Interviewer: What is the target, and where does the binder sit on it?

Designer: It is the glycine cleavage system H protein from Betaproteobacteria. A helical minibinder of 63 residues lies against a site made of strands, loops and a helical edge. All structures and binding outcomes here are computed predictions, not experimental measurements.

Interviewer: The target sequence is: MSTPNTLIYTPEHLWIKPIGENIYEIGITDYAQNLLGDIVFVELPVLQSQISKNIAFGVVESVKTASDLIGPLNGEVIEINPNIQKSPELINDKPYENWICKISSQDDMENKELFLDASRYDELTR

The starting binder is: HRMIRRIIAIIERIIAIIERMIEEVESSPEANSPEGRARILELMRAKGWLAYIRRKLEKELAQ

Predicted complex (target, then binder):
């Protein structure tokens, strides 16, 4: 699966999609779901909780391992995807469609020391 | 294939029980307590593993 050019990425393998004024969808990249294998469980943050960049805010568990979800942005959780809580394996099938949470954030998304475009993310994962 | 179908049916029954247990915790006074949230997460984890096993068995039937 190709890396969408319209998304922003982190070195910790999350994608960020701007969907409104200071509102972002967050998900797990195709690269990460392939490394994880079949996902069986995701522990997501509580609605209205605060997420800090580089601080674990959740957990993804596959049949092979459990991995922390590392904060991609500083902000507030404004929505949790109920489809992912019910059927976490959807992430394996369509990782760029199956967002895990939505965050309200004032972070500067153009800071290239913190955020990767698709080309830079592909360089990191090759 | 008859044994695999029986195992799938058993797994579906266990999942239904777990879903009811989750609903009971969610509708209880403890739903928002640390204990209630931990209970729900444990039940969701168990459900996730059972759903995975069911999917593997379904693939066996399709072969």
């Amino acid at each position: 699966m190709s890396t969408p050019n319209t998304l922003i990425y982190t070195p910790e393998h999350l994608w960020i999609k701007p969907i409104g004024e200071n509102i972002y969808e967050i998900g797990i990249t195709d690269y990460a779901q392939n490394l994880l294998g079949d996902i069986v469980f995701v522990e997501l943050p509580v609605l209205q909780s605060q997420i800090s960049k580089n601080i674990a805010f959740g957990v993804v568990e596959s049949v092979k391992t459990a991995s922390d979800l590392i904060g991609p942005l500083n902000g507030e959780v404004i929505e949790i995807n109920p489809n992912i809580q019910k059927s976490p394996e959807l992430i394996n099938d369509k990782p760029y469609e199956n967002w895990i949470c939505k965050i309200s954030s004032q972070d500067d998304m153009e800071n290239k020391e913190l955020f990767l475009d698709a080309s830079r993310y592909d360089e990191l994962t090759r | 294939h008859r044994m695999i179908r029986r195992i799938i049916a058993i797994i579906e029954r266990i999942i239904a029980i777990i879903e009811r247990m989750i609903e009971e915790v969610e509708s209880s006074p403890e739903a928002n307590s640390p204990e209630g949230r931990a209970r729900i997460l444990e039940l969701m984890r168990a459900k996730g593993w059972l759903a995975y096993i069911r999917r593997k068995l379904e693939k066996e039937l399709a072969q």

The first mutant is Ser27→Asn + Glu30→Asp, in the binder's first helix and the following loop, where neither residue keeps contact with the target. Does it strengthen or weaken the complex?

Designer: It is predicted to do neither, so the starting design remains the current lead. The new residues make no lasting contact either, which probably explains why these mild substitutions are tolerated.

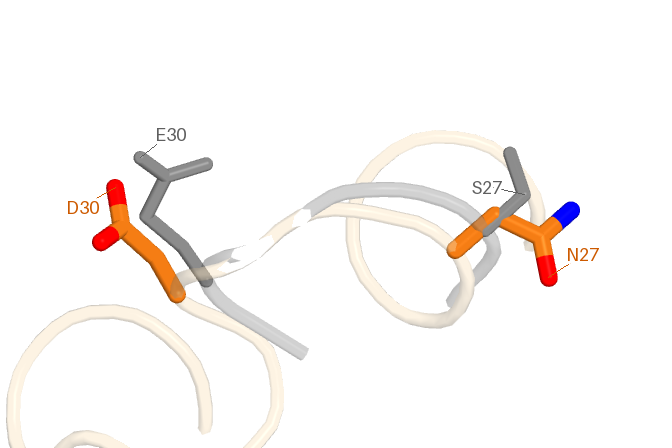
Ser27→Asn + Glu30→Asp, with old side chains gray and new ones orange; target residues, blue in close-ups, are too distant to appear here. Dashes in these pictures mark polar contacts in a single prediction; the text counts only contacts that most of the models share.

Interviewer: Next is Leu41→Gln + Lys47→Asn + Tyr52→Thr, in the second helix. Leu41 rests on target Phe41 and Glu43, Lys47 grazes target Lys86, and Tyr52 covers target Asp38, Val40 and Val63. Is binding preserved?

Designer: No, predicted binding is greatly reduced, and no reliable bound arrangement emerges. Threonine probably cannot cover the valines as a ring does, though all three substitutions could contribute.

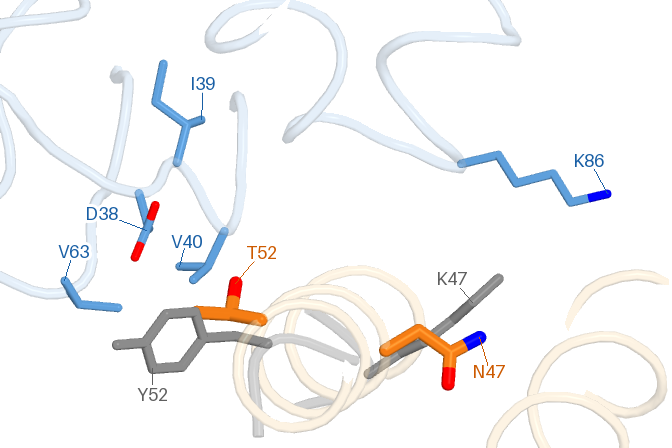
Tyr52→Thr + Lys47→Asn, with target Asp38, Val40, Val63 and Lys86.

Interviewer: Take Trp49→Thr + Arg54→Glu. Trp49 lies against target Val40 and Val63 and hydrogen-bonds to target Glu61, while Arg54 has no steady partner. Is this worth pursuing?

Designer: No, it is predicted to bind far worse, and its placement is uncertain. Losing tryptophan's broad nonpolar face is the likelier cause, but the charge reversal may matter too.

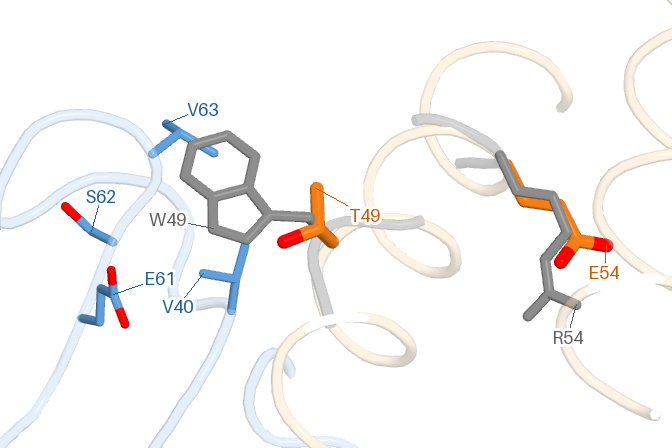
Trp49→Thr + Arg54→Glu, with target Val40, Glu61, Ser62 and Val63.

Interviewer: In Met44→Glu + Arg45→Glu + Arg55→Leu, the original Met44 and Arg45 both touch target Phe41. Arg45 forms a salt bridge with target Glu61, and Arg55 with target Glu89. Is the combination deleterious?

Designer: Yes, severely so in the prediction, with no dependable fit. Neither replacement for arginine can pair with a glutamate, and the added acids plausibly repel this acidic surface.

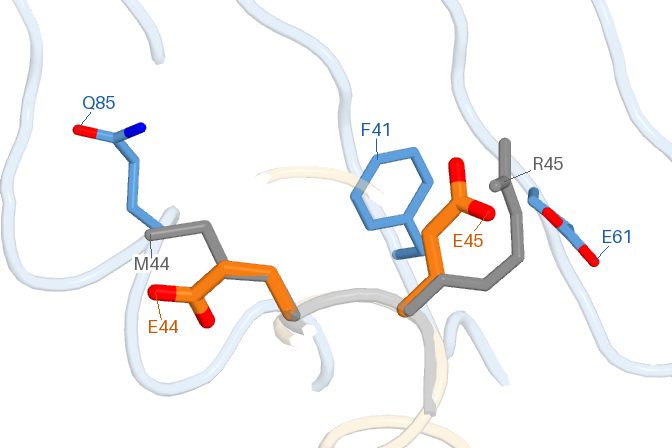
Arg45→Glu + Met44→Glu, overlaid on the earlier design's pose, with target Phe41, Glu61 and Gln85.

Interviewer: Leu41→Asn + Lys47→Tyr replaces the leucine on target Phe41 and Glu43 and the lysine brushing target Lys86. Should we expect the binder to improve?

Designer: Yes, improvement is expected, and this becomes the current lead. Asn41 keeps leucine's partners, and Tyr47 settles against target Lys86. Elsewhere, binder Glu19 gains a salt bridge to that lysine, binder Arg37 meets target Val46, and binder Tyr52 hydrogen-bonds to target Asp38. Removing a positive charge near the lysine may help here, but neither substitution can be credited alone.

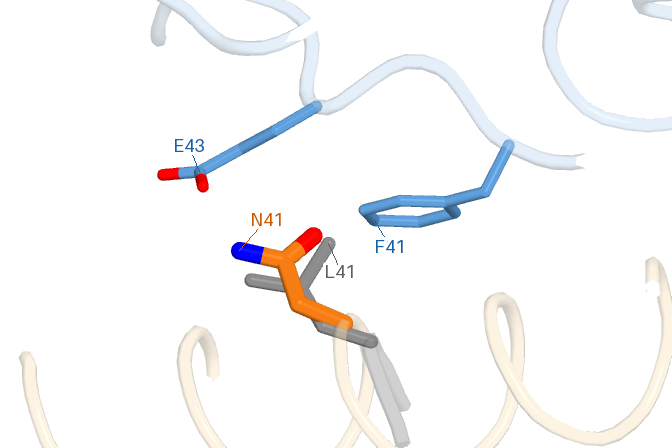
Leu41→Asn, with target Phe41 and Glu43.

Interviewer: Val25→Ile + Met44→Phe changes a first-helix valine with no steady target contact and the methionine on target Phe41. Is it likely to be harmful?

Designer: No, it is predicted to be beneficial, and both substitutions join the current lead. Phe44 spans target Phe41, Gln85 and Lys86, although binder Asn41 leaves target Glu43 and binder Tyr52 loses its hydrogen bond. A rigid ring plausibly fills the space between the target's strand and helix better, though Ile25 may contribute.

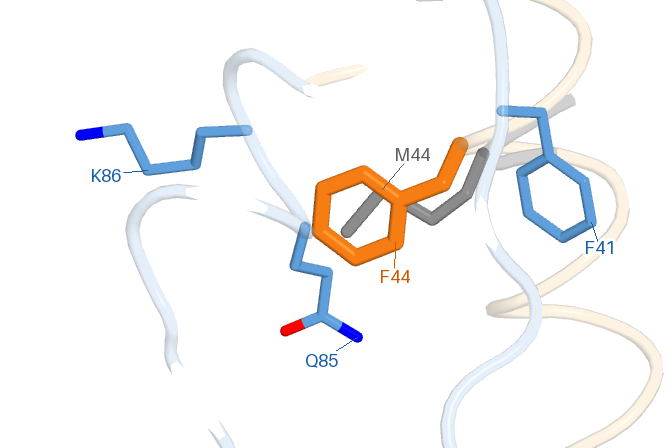
Met44→Phe, with target Phe41, Gln85 and Lys86.

Interviewer: Now Arg37→Asp + Arg45→Leu + Tyr47→His. Arg37 touches target Val46, Arg45 engages target Phe41 and Glu61, and Tyr47 now only skims target Lys86. Does this strengthen or weaken the complex?

Designer: It weakens the predicted complex greatly. Asp37 and His47 make only glancing contact. Leu45 still meets target Phe41, but the salt bridge goes, as does binder Trp49's hydrogen bond to target Glu61. Leaving that acid without these partners may be costly.

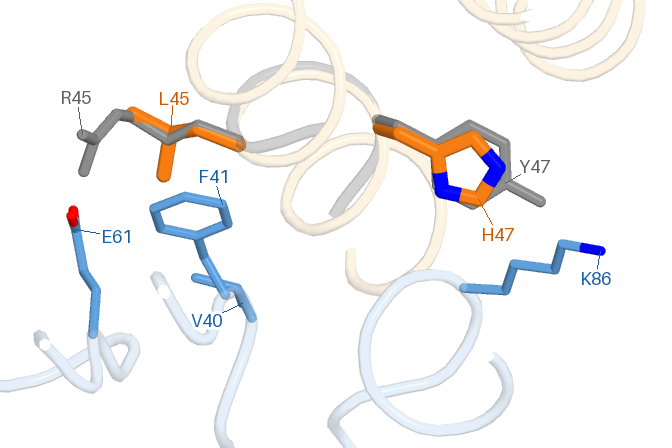
Arg45→Leu + Tyr47→His, with target Val40, Phe41, Glu61 and Lys86.

Interviewer: Asn41→Arg + Phe44→Met alters residues that both touch target Phe41, with Phe44 also reaching target Gln85 and Lys86. Is binding preserved?

Designer: No, computed binding falls sharply. Arg41 gains a salt bridge to target Glu43 and binder Tyr52 regains its hydrogen bond, but Met44 misses target Lys86. Exposed polar pairs compete with water, so they may not repay lost aromatic packing.

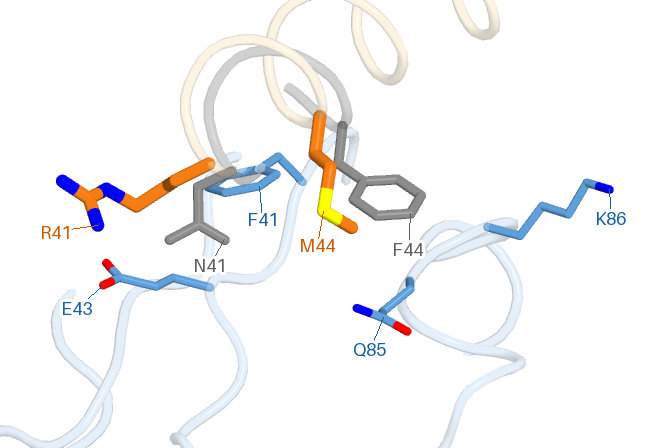
Phe44→Met + Asn41→Arg, with target Phe41, Glu43, Gln85 and Lys86.

Interviewer: What about Asn41→Ile + Gly48→Arg? Asn41 sits on target Phe41, and Gly48 just reaches target Val40. Is it worth pursuing?

Designer: No, it is expected to bind much worse, with no trustworthy placement. Glycine has no side chain and probably lets the helix approach closely, which arginine would obstruct. Ile41's share is unknown.

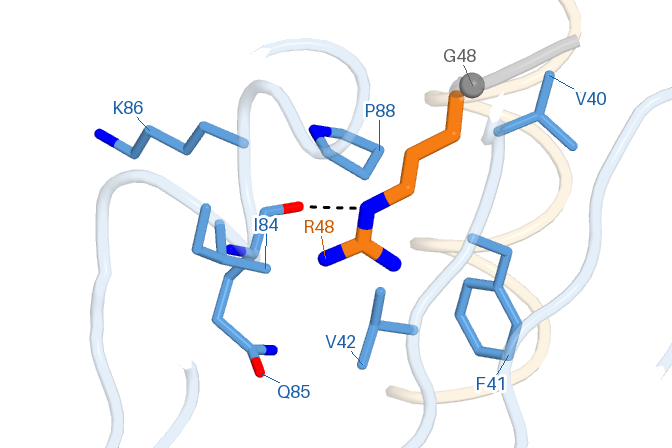
Gly48→Arg, with target Val40, Phe41, Gln85, Lys86 and Pro88.

Interviewer: Consider Phe44→Leu + Gly48→Ala + Tyr52→Trp. Phe44 spans target Phe41, Gln85 and Lys86, Gly48 grazes target Val40, and Tyr52 covers target Asp38, Val40 and Val63. Is this deleterious?

Designer: Yes, the predicted loss is large. Ala48 nestles against target Val40 and Phe41, and binder Asn41 regains target Glu43. However, Leu44 keeps only target Phe41, and Trp52 only the valines. Poorer coverage of the site's edges may outweigh the gains.

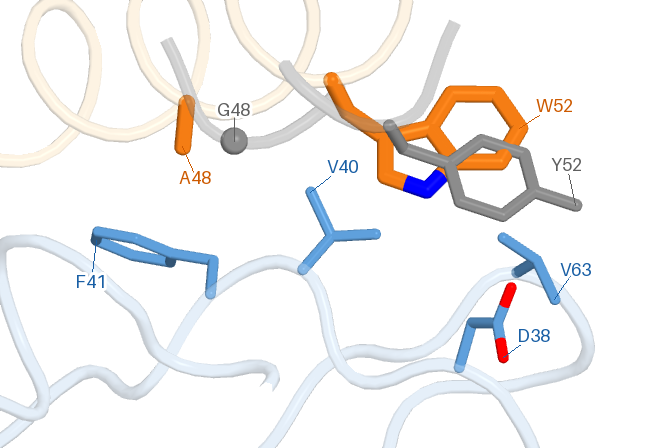
Tyr52→Trp + Gly48→Ala, with target Asp38, Val40, Phe41 and Val63.

Interviewer: Arg45→Ile + Trp49→Val replaces the partners of target Glu61, which between them also cover target Phe41, Val40 and Val63. Should we expect improvement?

Designer: No, expect a steep decline, with no convincing complex. These short, branched side chains cannot hydrogen-bond to glutamate and probably lack the reach to cover the nonpolar patch.

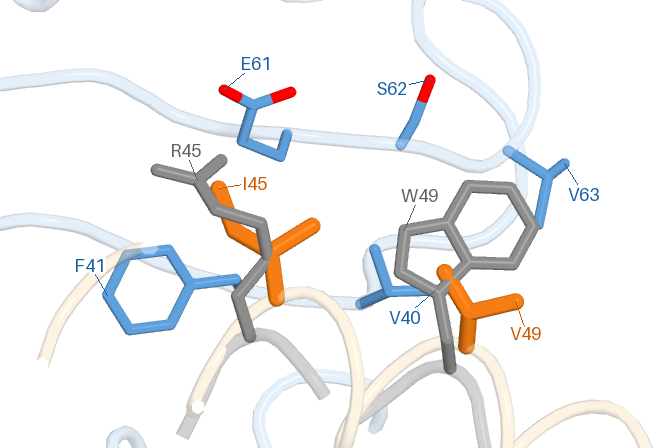
Arg45→Ile + Trp49→Val, with target Val40, Phe41, Glu61 and Val63.

Interviewer: In Ile25→Val + Phe44→Lys, the isoleucine has no lasting target contact, while the phenylalanine meets target Phe41, Gln85 and Lys86. Is harm likely?

Designer: Yes, considerable harm is predicted. Val25 stays off the interface, and Lys44 retains only target Phe41. A flexible, positive side chain near target Lys86 seems a poor replacement for the ring, though an indirect effect of Val25 is possible.

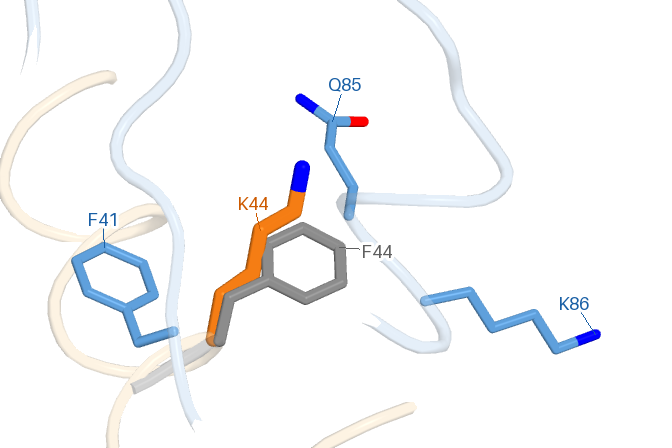
Phe44→Lys, with target Phe41, Gln85 and Lys86.

Interviewer: Phe44→Met + Arg45→Val + Arg55→Lys changes that same ring and the arginines paired with target Glu61 and Glu89. Is the complex stronger or weaker?

Designer: Much weaker in the prediction, and its geometry is unresolved. Lys55 keeps a positive charge, so losing the ring and Arg45 seems the likelier explanation, but the effects cannot be separated.

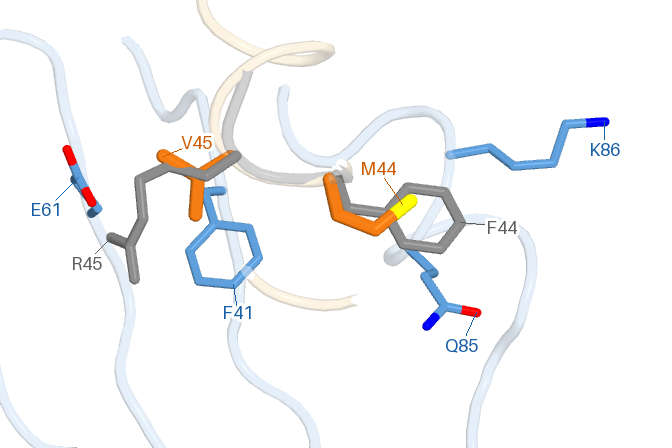
Phe44→Met + Arg45→Val, overlaid on the earlier design's pose, with target Phe41, Glu61, Gln85 and Lys86.

Interviewer: Next, Asn41→Met + Tyr47→Asp + Trp49→Leu. Asn41 touches target Phe41, Tyr47 brushes target Lys86, and Trp49 engages target Val40, Val63 and Glu61. Does binding hold up?

Designer: No, modelled binding drops heavily, leaving no reliable contacts to read. Leucine is nonpolar but smaller than tryptophan, so this fits a need for a broad ring, as the threonine and valine mutants also suggest.

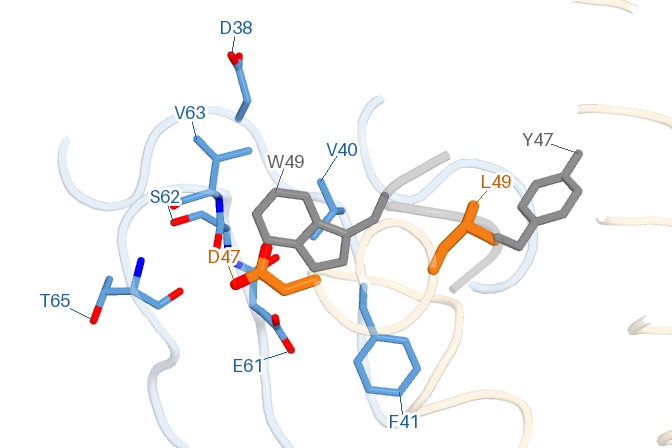
Trp49→Leu + Tyr47→Asp, overlaid on the earlier design's pose, with target Val40, Phe41, Glu61 and Val63.

Interviewer: Phe44→Tyr + Gly48→Trp adds a hydroxyl to the ring on target Phe41, Gln85 and Lys86, and replaces the glycine skimming target Val40. Is it worth pursuing?

Designer: No, predicted binding is far worse, and the binder finds no settled position. Tryptophan, like arginine, probably crowds binder position 48, so this says little about Tyr44 alone.

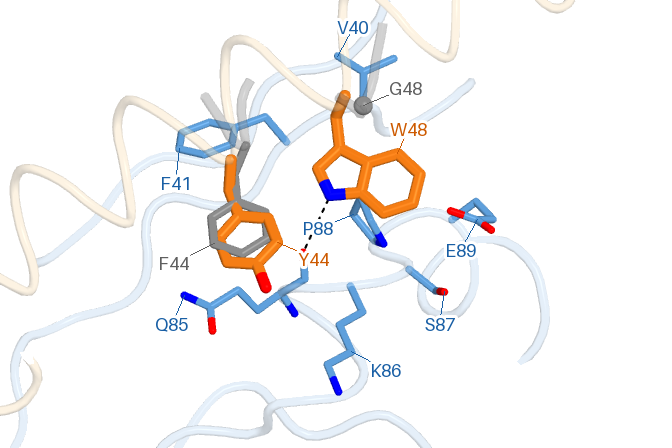
Gly48→Trp + Phe44→Tyr, with target Val40, Phe41, Gln85, Lys86 and Pro88.

Interviewer: With Ile40→Ser + Arg45→Tyr, the old isoleucine lightly touches target Gln85, and the arginine meets target Phe41 and Glu61. Is that deleterious?

Designer: Yes, strongly, by prediction. Ser40 loses contact, while Tyr45 keeps arginine's partners and hydrogen-bonds to target Glu61, which binder Trp49 no longer does. Binder Asn32 reaches target Leu47, and binder Arg37 leans on target Pro45 and hydrogen-bonds to its backbone. These gains apparently cannot make up for the lost charge pairing and any support from Ile40.

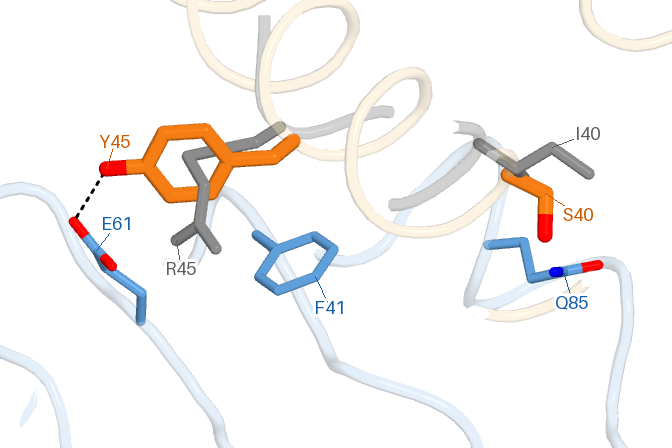
Arg45→Tyr + Ile40→Ser, with target Phe41, Glu61 and Gln85.

Interviewer: Arg6→Glu + Ser27→Asn + Tyr47→Lys changes two first-helix residues without steady target partners and the tyrosine grazing target Lys86. Should we expect improvement?

Designer: Yes, improvement is expected, and this becomes the current lead. Glu6 and Asn27 remain off the interface, Lys47 only brushes target Lys86, and binder Trp49 loses its hydrogen bond to target Glu61. The contacts do not explain the gain, but Tyr47 is evidently dispensable.

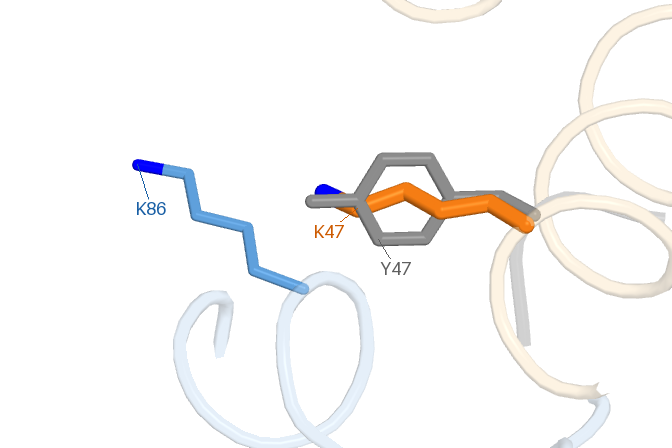
Tyr47→Lys, with target Lys86.

Interviewer: Arg45→Leu + Arg55→Gln replaces the arginine lying on target Phe41 and paired with target Glu61, and the one paired with target Glu89. Is it likely to be harmful?

Designer: Yes, it is predicted to be very harmful. Leu45 touches the same residues without a salt bridge, and Gln55 has no lasting contact. Packing alone seems insufficient beside these glutamates.

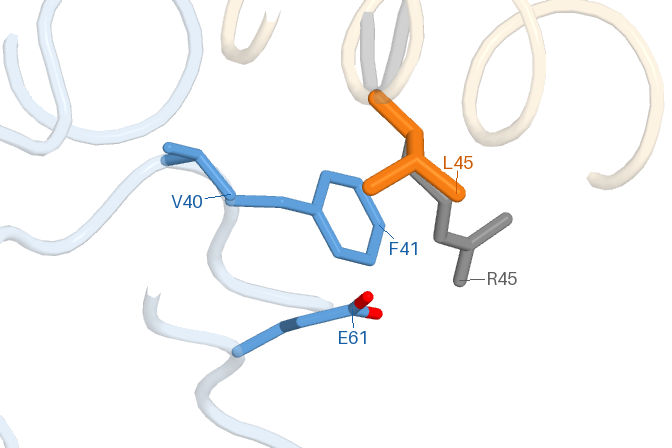
Arg45→Leu, with target Val40, Phe41 and Glu61.

Interviewer: Which design comes out best overall?

Designer: The one carrying Arg6→Glu + Val25→Ile + Ser27→Asn + Leu41→Asn + Met44→Phe, with position 47 back at lysine. It is predicted to bind far better than the start, through a confidently modelled interface.

Its sequence is: HRMIREIIAIIERIIAIIERMIEEIENSPEANSPEGRARINELFRAKGWLAYIRRKLEKELAQ

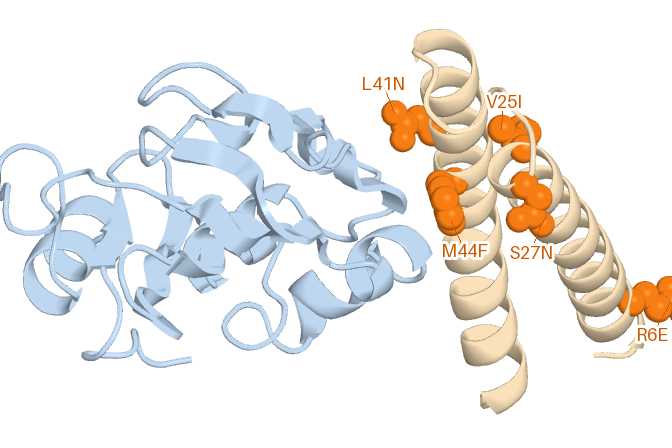
The whole final complex, with the target pale blue, the binder pale orange and side chains that differ from the start as orange spheres.

Interviewer: So what does this target want from a binder?

Designer: The predictions favor aromatic rings and arginines along the second helix. Binder Phe44 spans target Phe41, Gln85 and Lys86, while binder Trp49 and Tyr52 cover target Val40 and Val63, with Tyr52 also reaching target Asp38. Binder Arg45 lies on target Phe41 and pairs with target Glu61, and binder Arg55 pairs with target Glu89. At the edge, binder Arg37 meets target Val46, and a small polar asparagine serves at binder position 41.

Since every mutant combines substitutions, these individual preferences are inferences. Still, the predictions favor keeping glycine at binder position 48 and avoiding bulk there, keeping the rings at 44, 49 and 52, and never giving up the positive charges at 45 and 55 for neutral or acidic side chains.